The target was gluconolactonase from Zymomonas mobilis, an enzyme that hydrolyzes gluconolactone. The site was formed mostly by loops, with some strand and helix residues, and mixed charged, polar and aromatic side chains.

Target sequence: NGSTIGKITKFSPRLDAILDVSTPIEVIASDIQWSEGPVWVKNGNFLLFSDPPANIMRKWTPDAGVSIFLKPSGHAEPIPAGQFREPGSNGMKVGPDGKIWVADSGTRAIMKVDPVTRQRSVVVDNYKGKRFNSPNDLFFSKSGAVYFTDPPYGLTNLDESDIKEMNYNGVFRLSPDGRLDLIEAGLSRPNGLALSPDETKLYVSNSDRASPNIWVYSLDSNGLPTSRTLLRNFRKEYFDQGLAGLPDGMNIDKQGNLFASAPGGIYIFAPDGECLGLISGNPGQPLSNCCFGEKGQTLFISASHNVVRVRTKTFG

The binder was a 125-residue nanobody, which began as: QVQLQESGGGLVQPGSSLRLSCAASGFTFSSYWMHWVRQAPGKGPEWVSSISYSGSSTNYATSVKGRFSISRDNPSKTLYLQMNSLRPEDSAVYYCARESGYDWFESGSYYFDYRGQGTQVTVSS

Predicted complex (target, then binder):
Amino acid sequence: NGSTIGKITKFSPRLDAILDVSTPIEVIASDIQWSEGPVWVKNGNFLLFSDPPANIMRKWTPDAGVSIFLKPSGHAEPIPAGQFREPGSNGMKVGPDGKIWVADSGTRAIMKVDPVTRQRSVVVDNYKGKRFNSPNDLFFSKSGAVYFTDPPYGLTNLDESDIKEMNYNGVFRLSPDGRLDLIEAGLSRPNGLALSPDETKLYVSNSDRASPNIWVYSLDSNGLPTSRTLLRNFRKEYFDQGLAGLPDGMNIDKQGNLFASAPGGIYIFAPDGECLGLISGNPGQPLSNCCFGEKGQTLFISASHNVVRVRTKTFG
Amino acid sequence: QVQLQESGGGLVQPGSSLRLSCAASGFTFSSYWMHWVRQAPGKGPEWVSSISYSGSSTNYATSVKGRFSISRDNPSKTLYLQMNSLRPEDSAVYYCARESGYDWFESGSYYFDYRGQGTQVTVSS
């Protein structure tokens, strides 16, 4: 490619420590059905990202461009008729074991993938005997616990799906010893999540246009929420300004600055909650998720039919 | 001004093939994902197929997969739909449409900001 999209908007001079507003938003992949869940695999220097409706996990390198890494990435083919909107994988992270951990919407599980053999295995697929809806995103603590979200987006008819077994859309924590906790059951559309670097806060997005919020949970020493506060509501951006997207994926840099998808693009919030800037796609183009990669100063962003990158001054 | 003009429809027997064309002008054709959408009398629009900027990625509704093939020629600014093994239920007005967005969170449907006048396909014995 070599083309660019969008623009960067500065809301605070504090953005200047994070990125230059003149930095191009460079297109590195095109012709994607729908890009989601990017992850940088440092051991091997490549980007993986999901194409959930295509049921493909794709790989990008500077030398070779885009190739297929896994097909199917999620649900085994043939796909049961009428049951899945999004049969593929979604959010991904490199786990403490060096494997790719996957919020696998179509398989309805947290899966892991060996990056060398490409073998898939189930980490967890149920809570108290009930199958997950369609996991969407995940984030690791330093201790190796994984937080993940379980909205119904992979399922036909969403909350009304014939195969949905839970009467809620949960946020879960899986501890390194295998204990699974339901830590939030009250969100209508839990989606992206991230931990602050000191792990005292868990950020969770809610992708519901009626309640398009990013929440901040205070965590106790066991990594469990004790309270929550609203970081930002995006109803004005969605309804009044007509900006593309809803609160979606997110990531965090080493200083605790949150990079969060919402109507309009990727918003950058300081640890104190101040909104510093916005990375936008072209008009009507949502930016759904992001990850840091290369040497930690490249922000890769899933941008609908594209994947893009932005150079940062901060380190992820 | 954006213009999309479909052609190639007609009356055919079941099992026949047809090739639809859509001539595009007034925009940078190679910068857009393009779609075919069809509408039978008394029914709502039905998405049929999509094709990426370069033509390297294609997708199809389950009802037409394996029978229909979408393609594009960016130099001539033309979109095509090859329809094989036609069935009576394929009878509809076929529209070529330019993608303007996608509703991931609710409908799972594409938005189109422009479409053509359509071309009629009728499959009957």

All structures and binding outcomes here were computed, and none was measured. Residues are numbered sequentially along each chain, not by an antibody scheme. Each trial made substitutions in the incumbent, the best design so far.

At the start, the binder's first two recognition loops, CDR1 and CDR2, gathered around target D31 and Q33, while CDR3 reached across target H305, W34, E86, Y153 and R209.

## Trial 1: position 99

Following E99->S, the complex was predicted to be far less stable. This CDR3 glutamate had hydrogen-bonded to target H305 and rested against it. Serine was probably too short to do either, though the variant could not be placed reliably on the target.

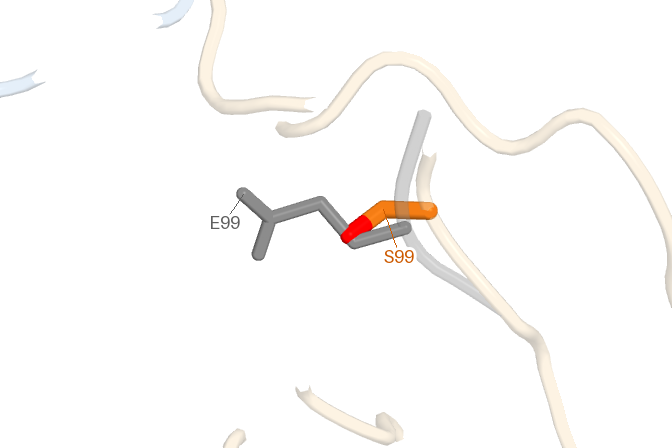
E99->S, with the old binder overlaid on the new pose and no target residue near enough to draw (close-ups show old side chains gray, new ones orange and target residues blue). Here and below, any dashes link polar atoms that lie close in one sampled model; only those that persist from model to model count as bonds in the text.

## Trial 2: position 52

For S52->Y, predicted binding was far lower. This CDR2 serine had nestled against target D31 and hydrogen-bonded to it. A tyrosine ring may not have fitted there, but no dependable pose emerged to show it.

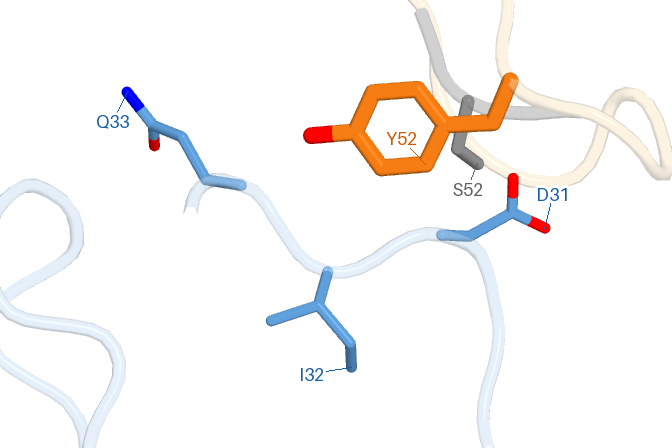
S52->Y beside target D31, I32 and Q33.

## Trial 3: position 104

Predicted affinity for W104->R was greatly improved, making this the incumbent. The CDR3 tryptophan had lain against target W34 and E86. Arginine retained the W34 contact and a backbone hydrogen bond to target R85, while adding salt bridges to target E36 and E86. A positive charge apparently suited this acidic patch better than a neutral ring.

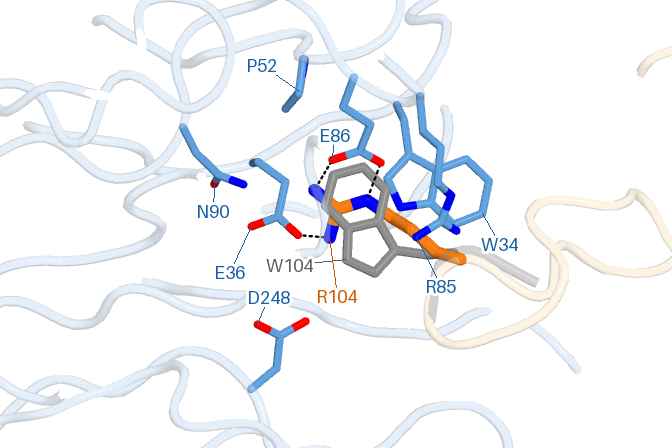
W104->R among target W34, E36, R85 and E86.

## Trial 4: positions 31, 105 and 107

The computed effect of S31->N, F105->Y and S107->E was neutral, so the incumbent stayed. In CDR1, N31 gained a hydrogen bond to target N1. In CDR3, Y105 gained one to target D248, while E107 only grazed target R85, as serine had. Losses perhaps offset the gains, including binder R104's salt bridge to target E36.

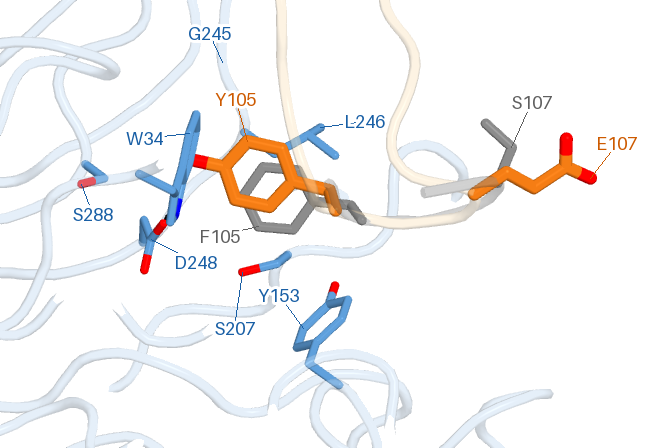
F105->Y and S107->E with target Y153, L246 and D248.

## Trial 5: positions 33, 54 and 105

With W33->L, S54->H and F105->W in place, the binder was predicted to fall far below the incumbent. Every loop was altered: W33 had covered target D31, I32, Q33 and H305, S54 had hydrogen-bonded to target D31, and F105 had sat between target Y153 and L246. No trustworthy pose resulted, and no single substitution could be blamed.

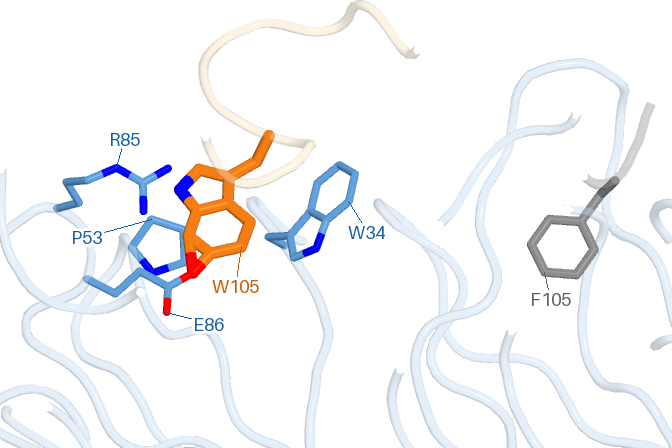
F105->W near target W34, R85 and E86, with the old binder overlaid on the new pose.

## Trial 6: positions 31, 50 and 57

Modelling S31->N, S50->V and S57->T gave improved binding, and all were kept. In CDR2, T57 hydrogen-bonded to target R58 and the D31 backbone, where serine had made only glancing contact, and V50 just reached target Q33. Binder N31 made no lasting contact, but binder N59 and Y110 gained hydrogen bonds to target Q33. This richer polar network plausibly explained the gain.

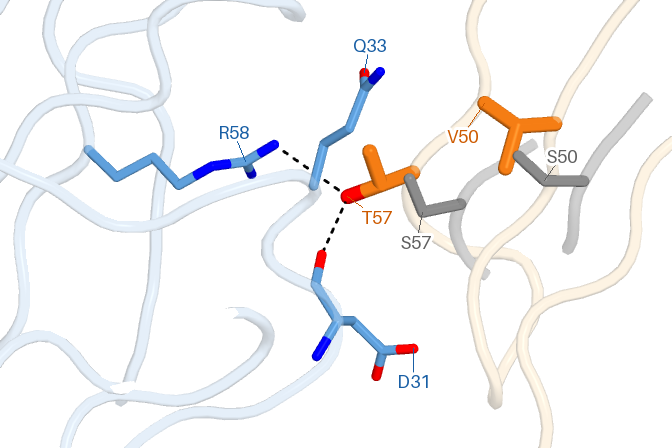
S57->T and S50->V with target D31, Q33 and R58.

## Trial 7: positions 57 and 105

Following T57->D and F105->Y, the modelled complex was far less stable. Binder D57 traded threonine's hydrogen bonds for a salt bridge to target R58, but lay near the negative target D51. Binder Y105 kept phenylalanine's packing and hydrogen-bonded to target D248. Since tyrosine had been tolerated in trial 4, the aspartate was the likelier cause.

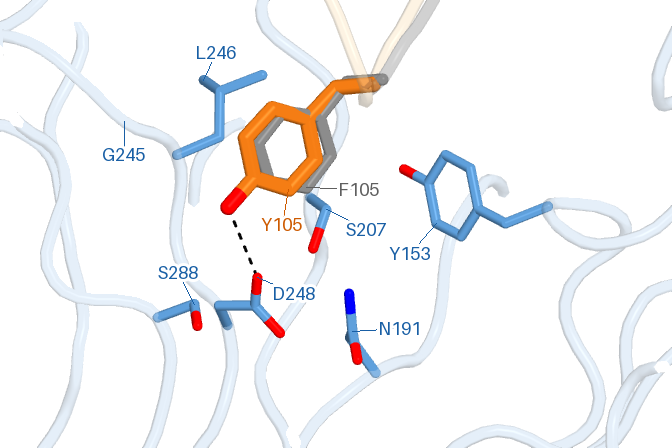
F105->Y among target Y153, S207 and D248.

## Trial 8: positions 57, 62 and 105

For T57->S, T62->Y and F105->Y, predicted binding held steady, and the incumbent remained. Binder S57 lost the bond to target R58, framework residue 62 moved its contact from target A81 to I79, and binder Y105 again bonded to target D248. Small gains and losses may have cancelled.

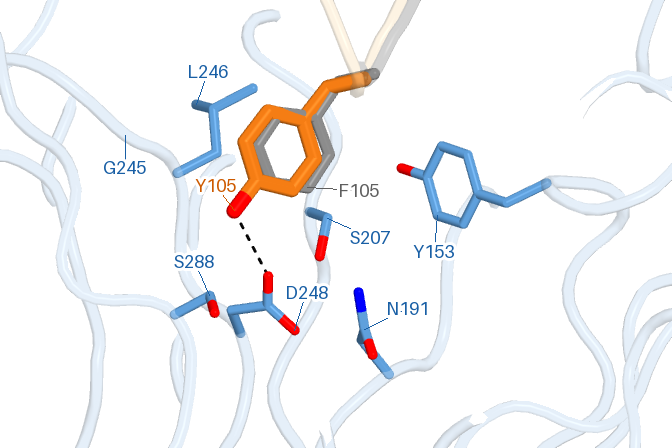
F105->Y with target G245, L246 and D248.

## Trial 9: positions 59, 106 and 107

Expected affinity for N59->I, E106->F and S107->E was severely compromised. In CDR2, isoleucine still touched target Q33 but could not reproduce asparagine's hydrogen bonds to it and the target P53 backbone. Binder Y110 also lost its bond to Q33. These losses seemingly outweighed gains in CDR3, where F106 reached target L246 and E107 formed a salt bridge with target R85.

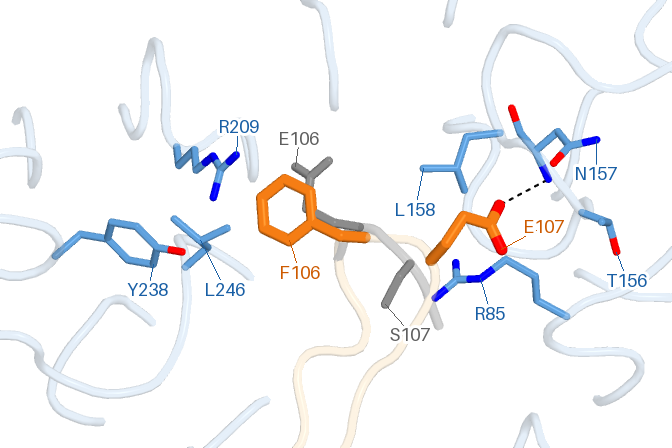
E106->F and S107->E near target R85, N157, R209 and L246.

## Trial 10: positions 54, 105 and 107

The predicted effect of S54->K, F105->M and S107->Y was strongly detrimental. The binder shifted, and its residues 52, 53 and 54 lost their hydrogen bonds to target D31, despite lysine's complementary charge. Binder M105 left phenylalanine's pocket for target R189, and binder Y107 merely brushed target R85. Either disrupted patch could have driven the loss.

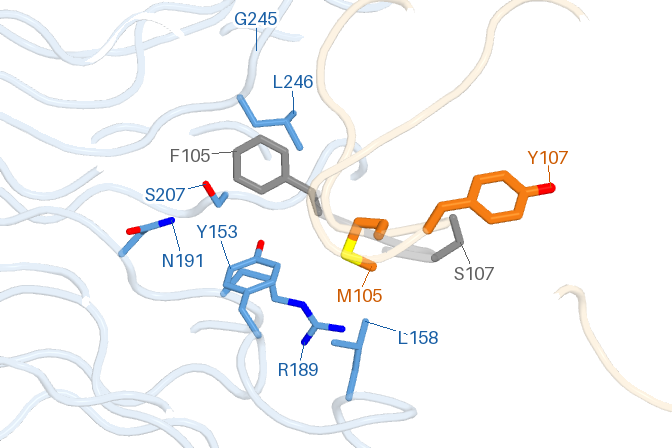
F105->M and S107->Y with target Y153, R189 and L246.

## Trial 11: positions 50, 57 and 105

With V50->I, T57->S and F105->Y in place, the binder was predicted to outbind the incumbent, and replaced it. The larger I50 now rested on target Q33, S57 gave up target R58, and Y105 added its hydrogen bond to target D248. Trial 8 had shared the last two substitutions without gaining, which pointed to isoleucine, although T62->Y clouded that comparison.

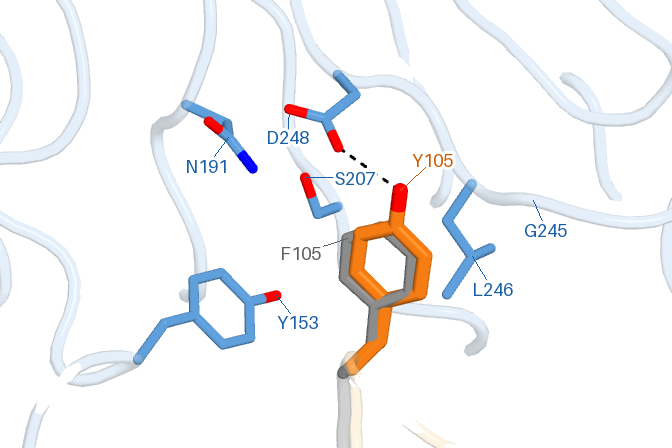
F105->Y among target Y153, L246 and D248.

## Trial 12: positions 50 and 106

Modelling I50->V and E106->D gave impaired binding. Valine largely withdrew from target Q33, whereas aspartate preserved the salt bridge to target R209 and no longer lay near the like charge of target D208. Lost packing at binder position 50 was therefore the more plausible cause.

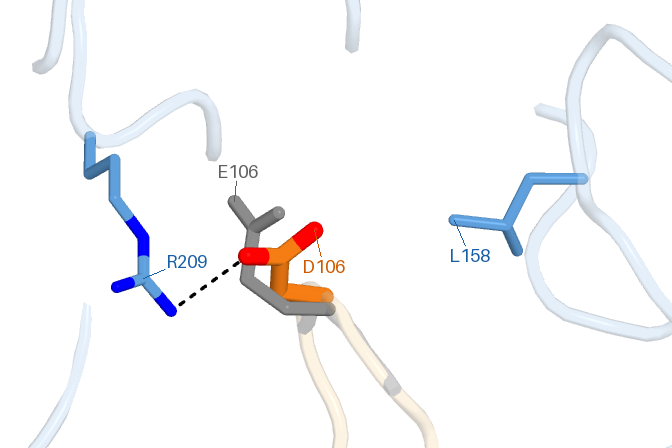
E106->D beside target L158 and R209.

## Trial 13: positions 31, 106 and 111

Following N31->S, E106->L and Y111->T, the computed complex was slightly less stable. Binder positions 31 and 111 had no persistent target contact before or after. Leucine still leaned on target R209 but lost the salt bridge, and binder K65 lost its own to target E77, which may explain the small cost.

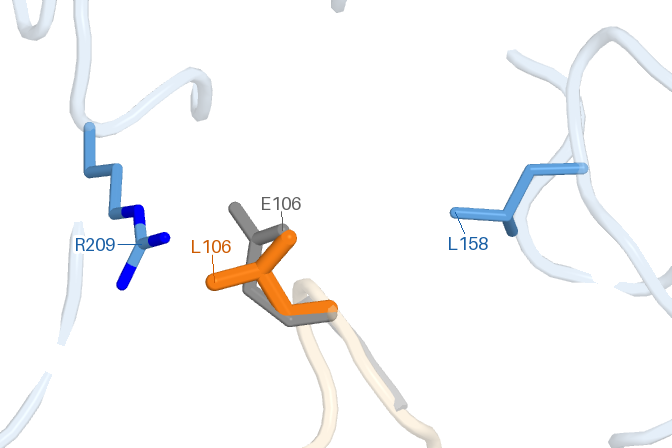
E106->L beside target L158 and R209.

## Trial 14: positions 53, 57, 61 and 109

For Y53->R, S57->T, A61->E and S109->T, predicted binding was slightly higher, and all were carried forward. In CDR2, R53 and T57 kept their predecessors' hydrogen bonds to target D31. Framework E61 and CDR3 T109 made no lasting target contact. The contacts did not explain the gain.

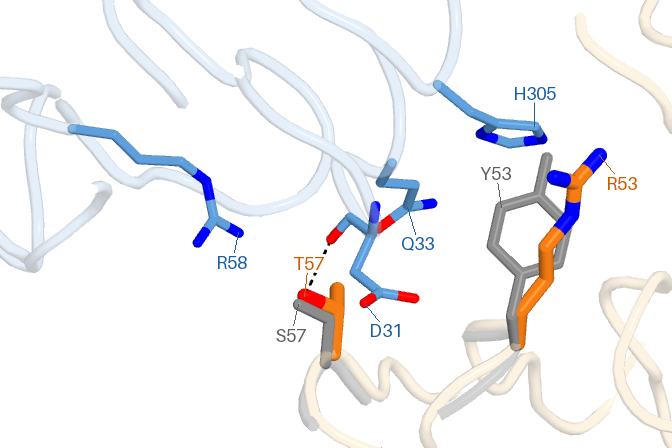
S57->T and Y53->R with target D31, R58 and H305.

## Trial 15: positions 54 and 106

Predicted affinity for S54->N and E106->V was essentially unaltered, and neither was kept. Asparagine preserved serine's hydrogen bonding to target D31. Valine still touched target R209 and removed a negative charge near target D208, but binder Y105 lost contact with target Y153 and S207, perhaps cancelling any benefit.

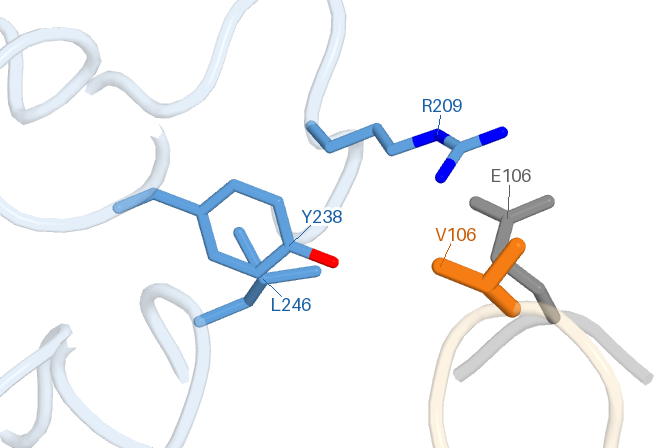
E106->V near target R209, Y238 and L246.

## Trial 16: positions 61, 101 and 109

The computed effect of E61->A, G101->A and T109->S was slightly detrimental. None of these residues steadily touched the target before or after, so contacts offered no explanation. Replacing glycine may have restricted the CDR3 backbone.

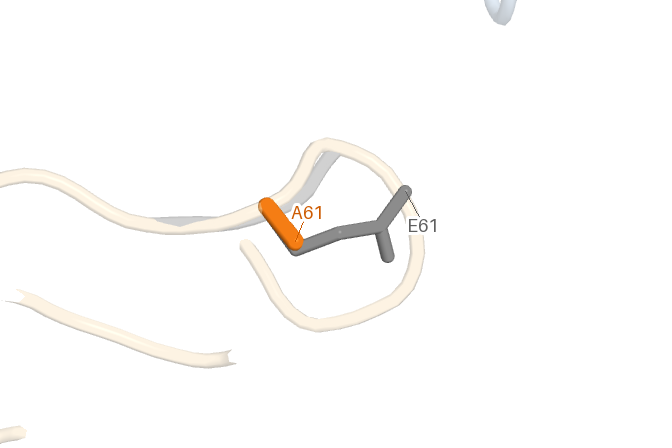
E61->A, with no target residue near enough to draw.

## Trial 17: positions 54 and 105

With S54->H and Y105->V in place, the binder was predicted to trail the incumbent badly. As in trial 10, binder residues 52 to 54 lost their hydrogen bonds to target D31. Valine touched target D208 and L246 but gave up most of the ring's packing and its bond to target D248. Both losses probably mattered.

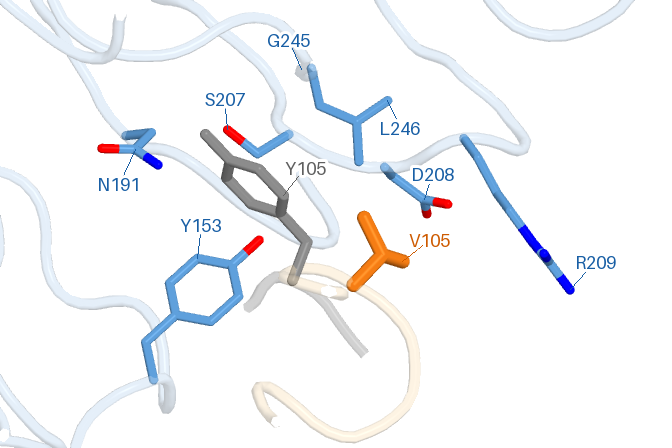
Y105->V among target Y153, D208 and L246.

## Trial 18: positions 54, 61 and 109

Modelling S54->T, E61->A and T109->S gave essentially unaltered binding, leaving the incumbent in place. Threonine lost serine's backbone hydrogen bond but kept a side-chain bond to target D31. Binder positions 61 and 109 still lacked steady contacts and seemed to matter little.

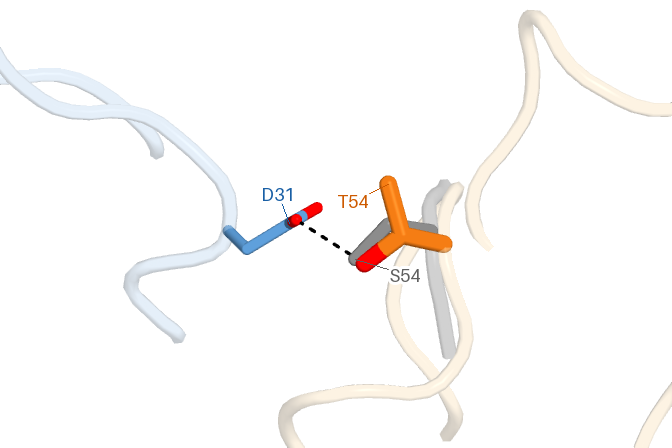
S54->T beside target D31.

## The final design

The best design came from trial 14: QVQLQESGGGLVQPGSSLRLSCAASGFTFSNYWMHWVRQAPGKGPEWVSIISRSGSTTNYETSVKGRFSISRDNPSKTLYLQMNSLRPEDSAVYYCARESGYDRYESGTYYFDYRGQGTQVTVSS

It carried S31->N, S50->I, Y53->R, S57->T, A61->E, W104->R, F105->Y and S109->T. Its interface was confidently modelled, and its predicted binding far exceeded that of the starting design.

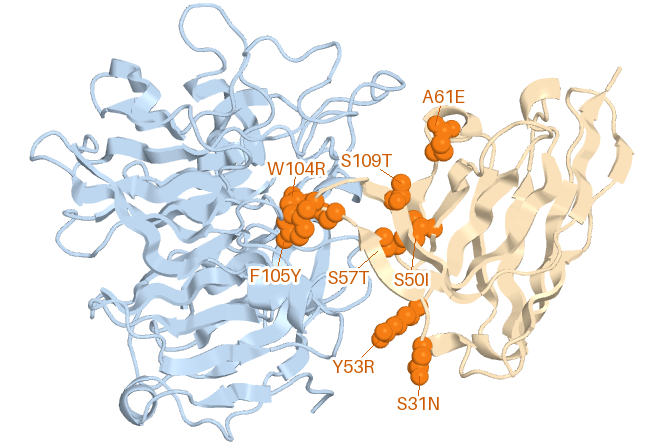
The final complex, with the target pale blue, the binder pale orange and side chains differing from the start as orange spheres.

## What the target wanted

The predictions most clearly favored arginine at binder position 104, which finally paired with target E36, E86 and D248. Next to it, they favored phenylalanine or tyrosine at 105, against target Y153 and L246. Binder position 106 was more forgiving.

Around target D31, they favored small hydrogen-bonding binder residues: serine at 52, serine, threonine or asparagine at 54, and serine or threonine at 57. The best design also held target Q33 with W33, I50, N59 and Y110, and target H305 with E99.

The predictions argued directly against tyrosine at binder position 52 and serine at 99. Less certainly, because these came with other substitutions, they argued against leucine at 33, histidine or lysine at 54, aspartate at 57, isoleucine at 59, and valine, methionine or tryptophan at 105.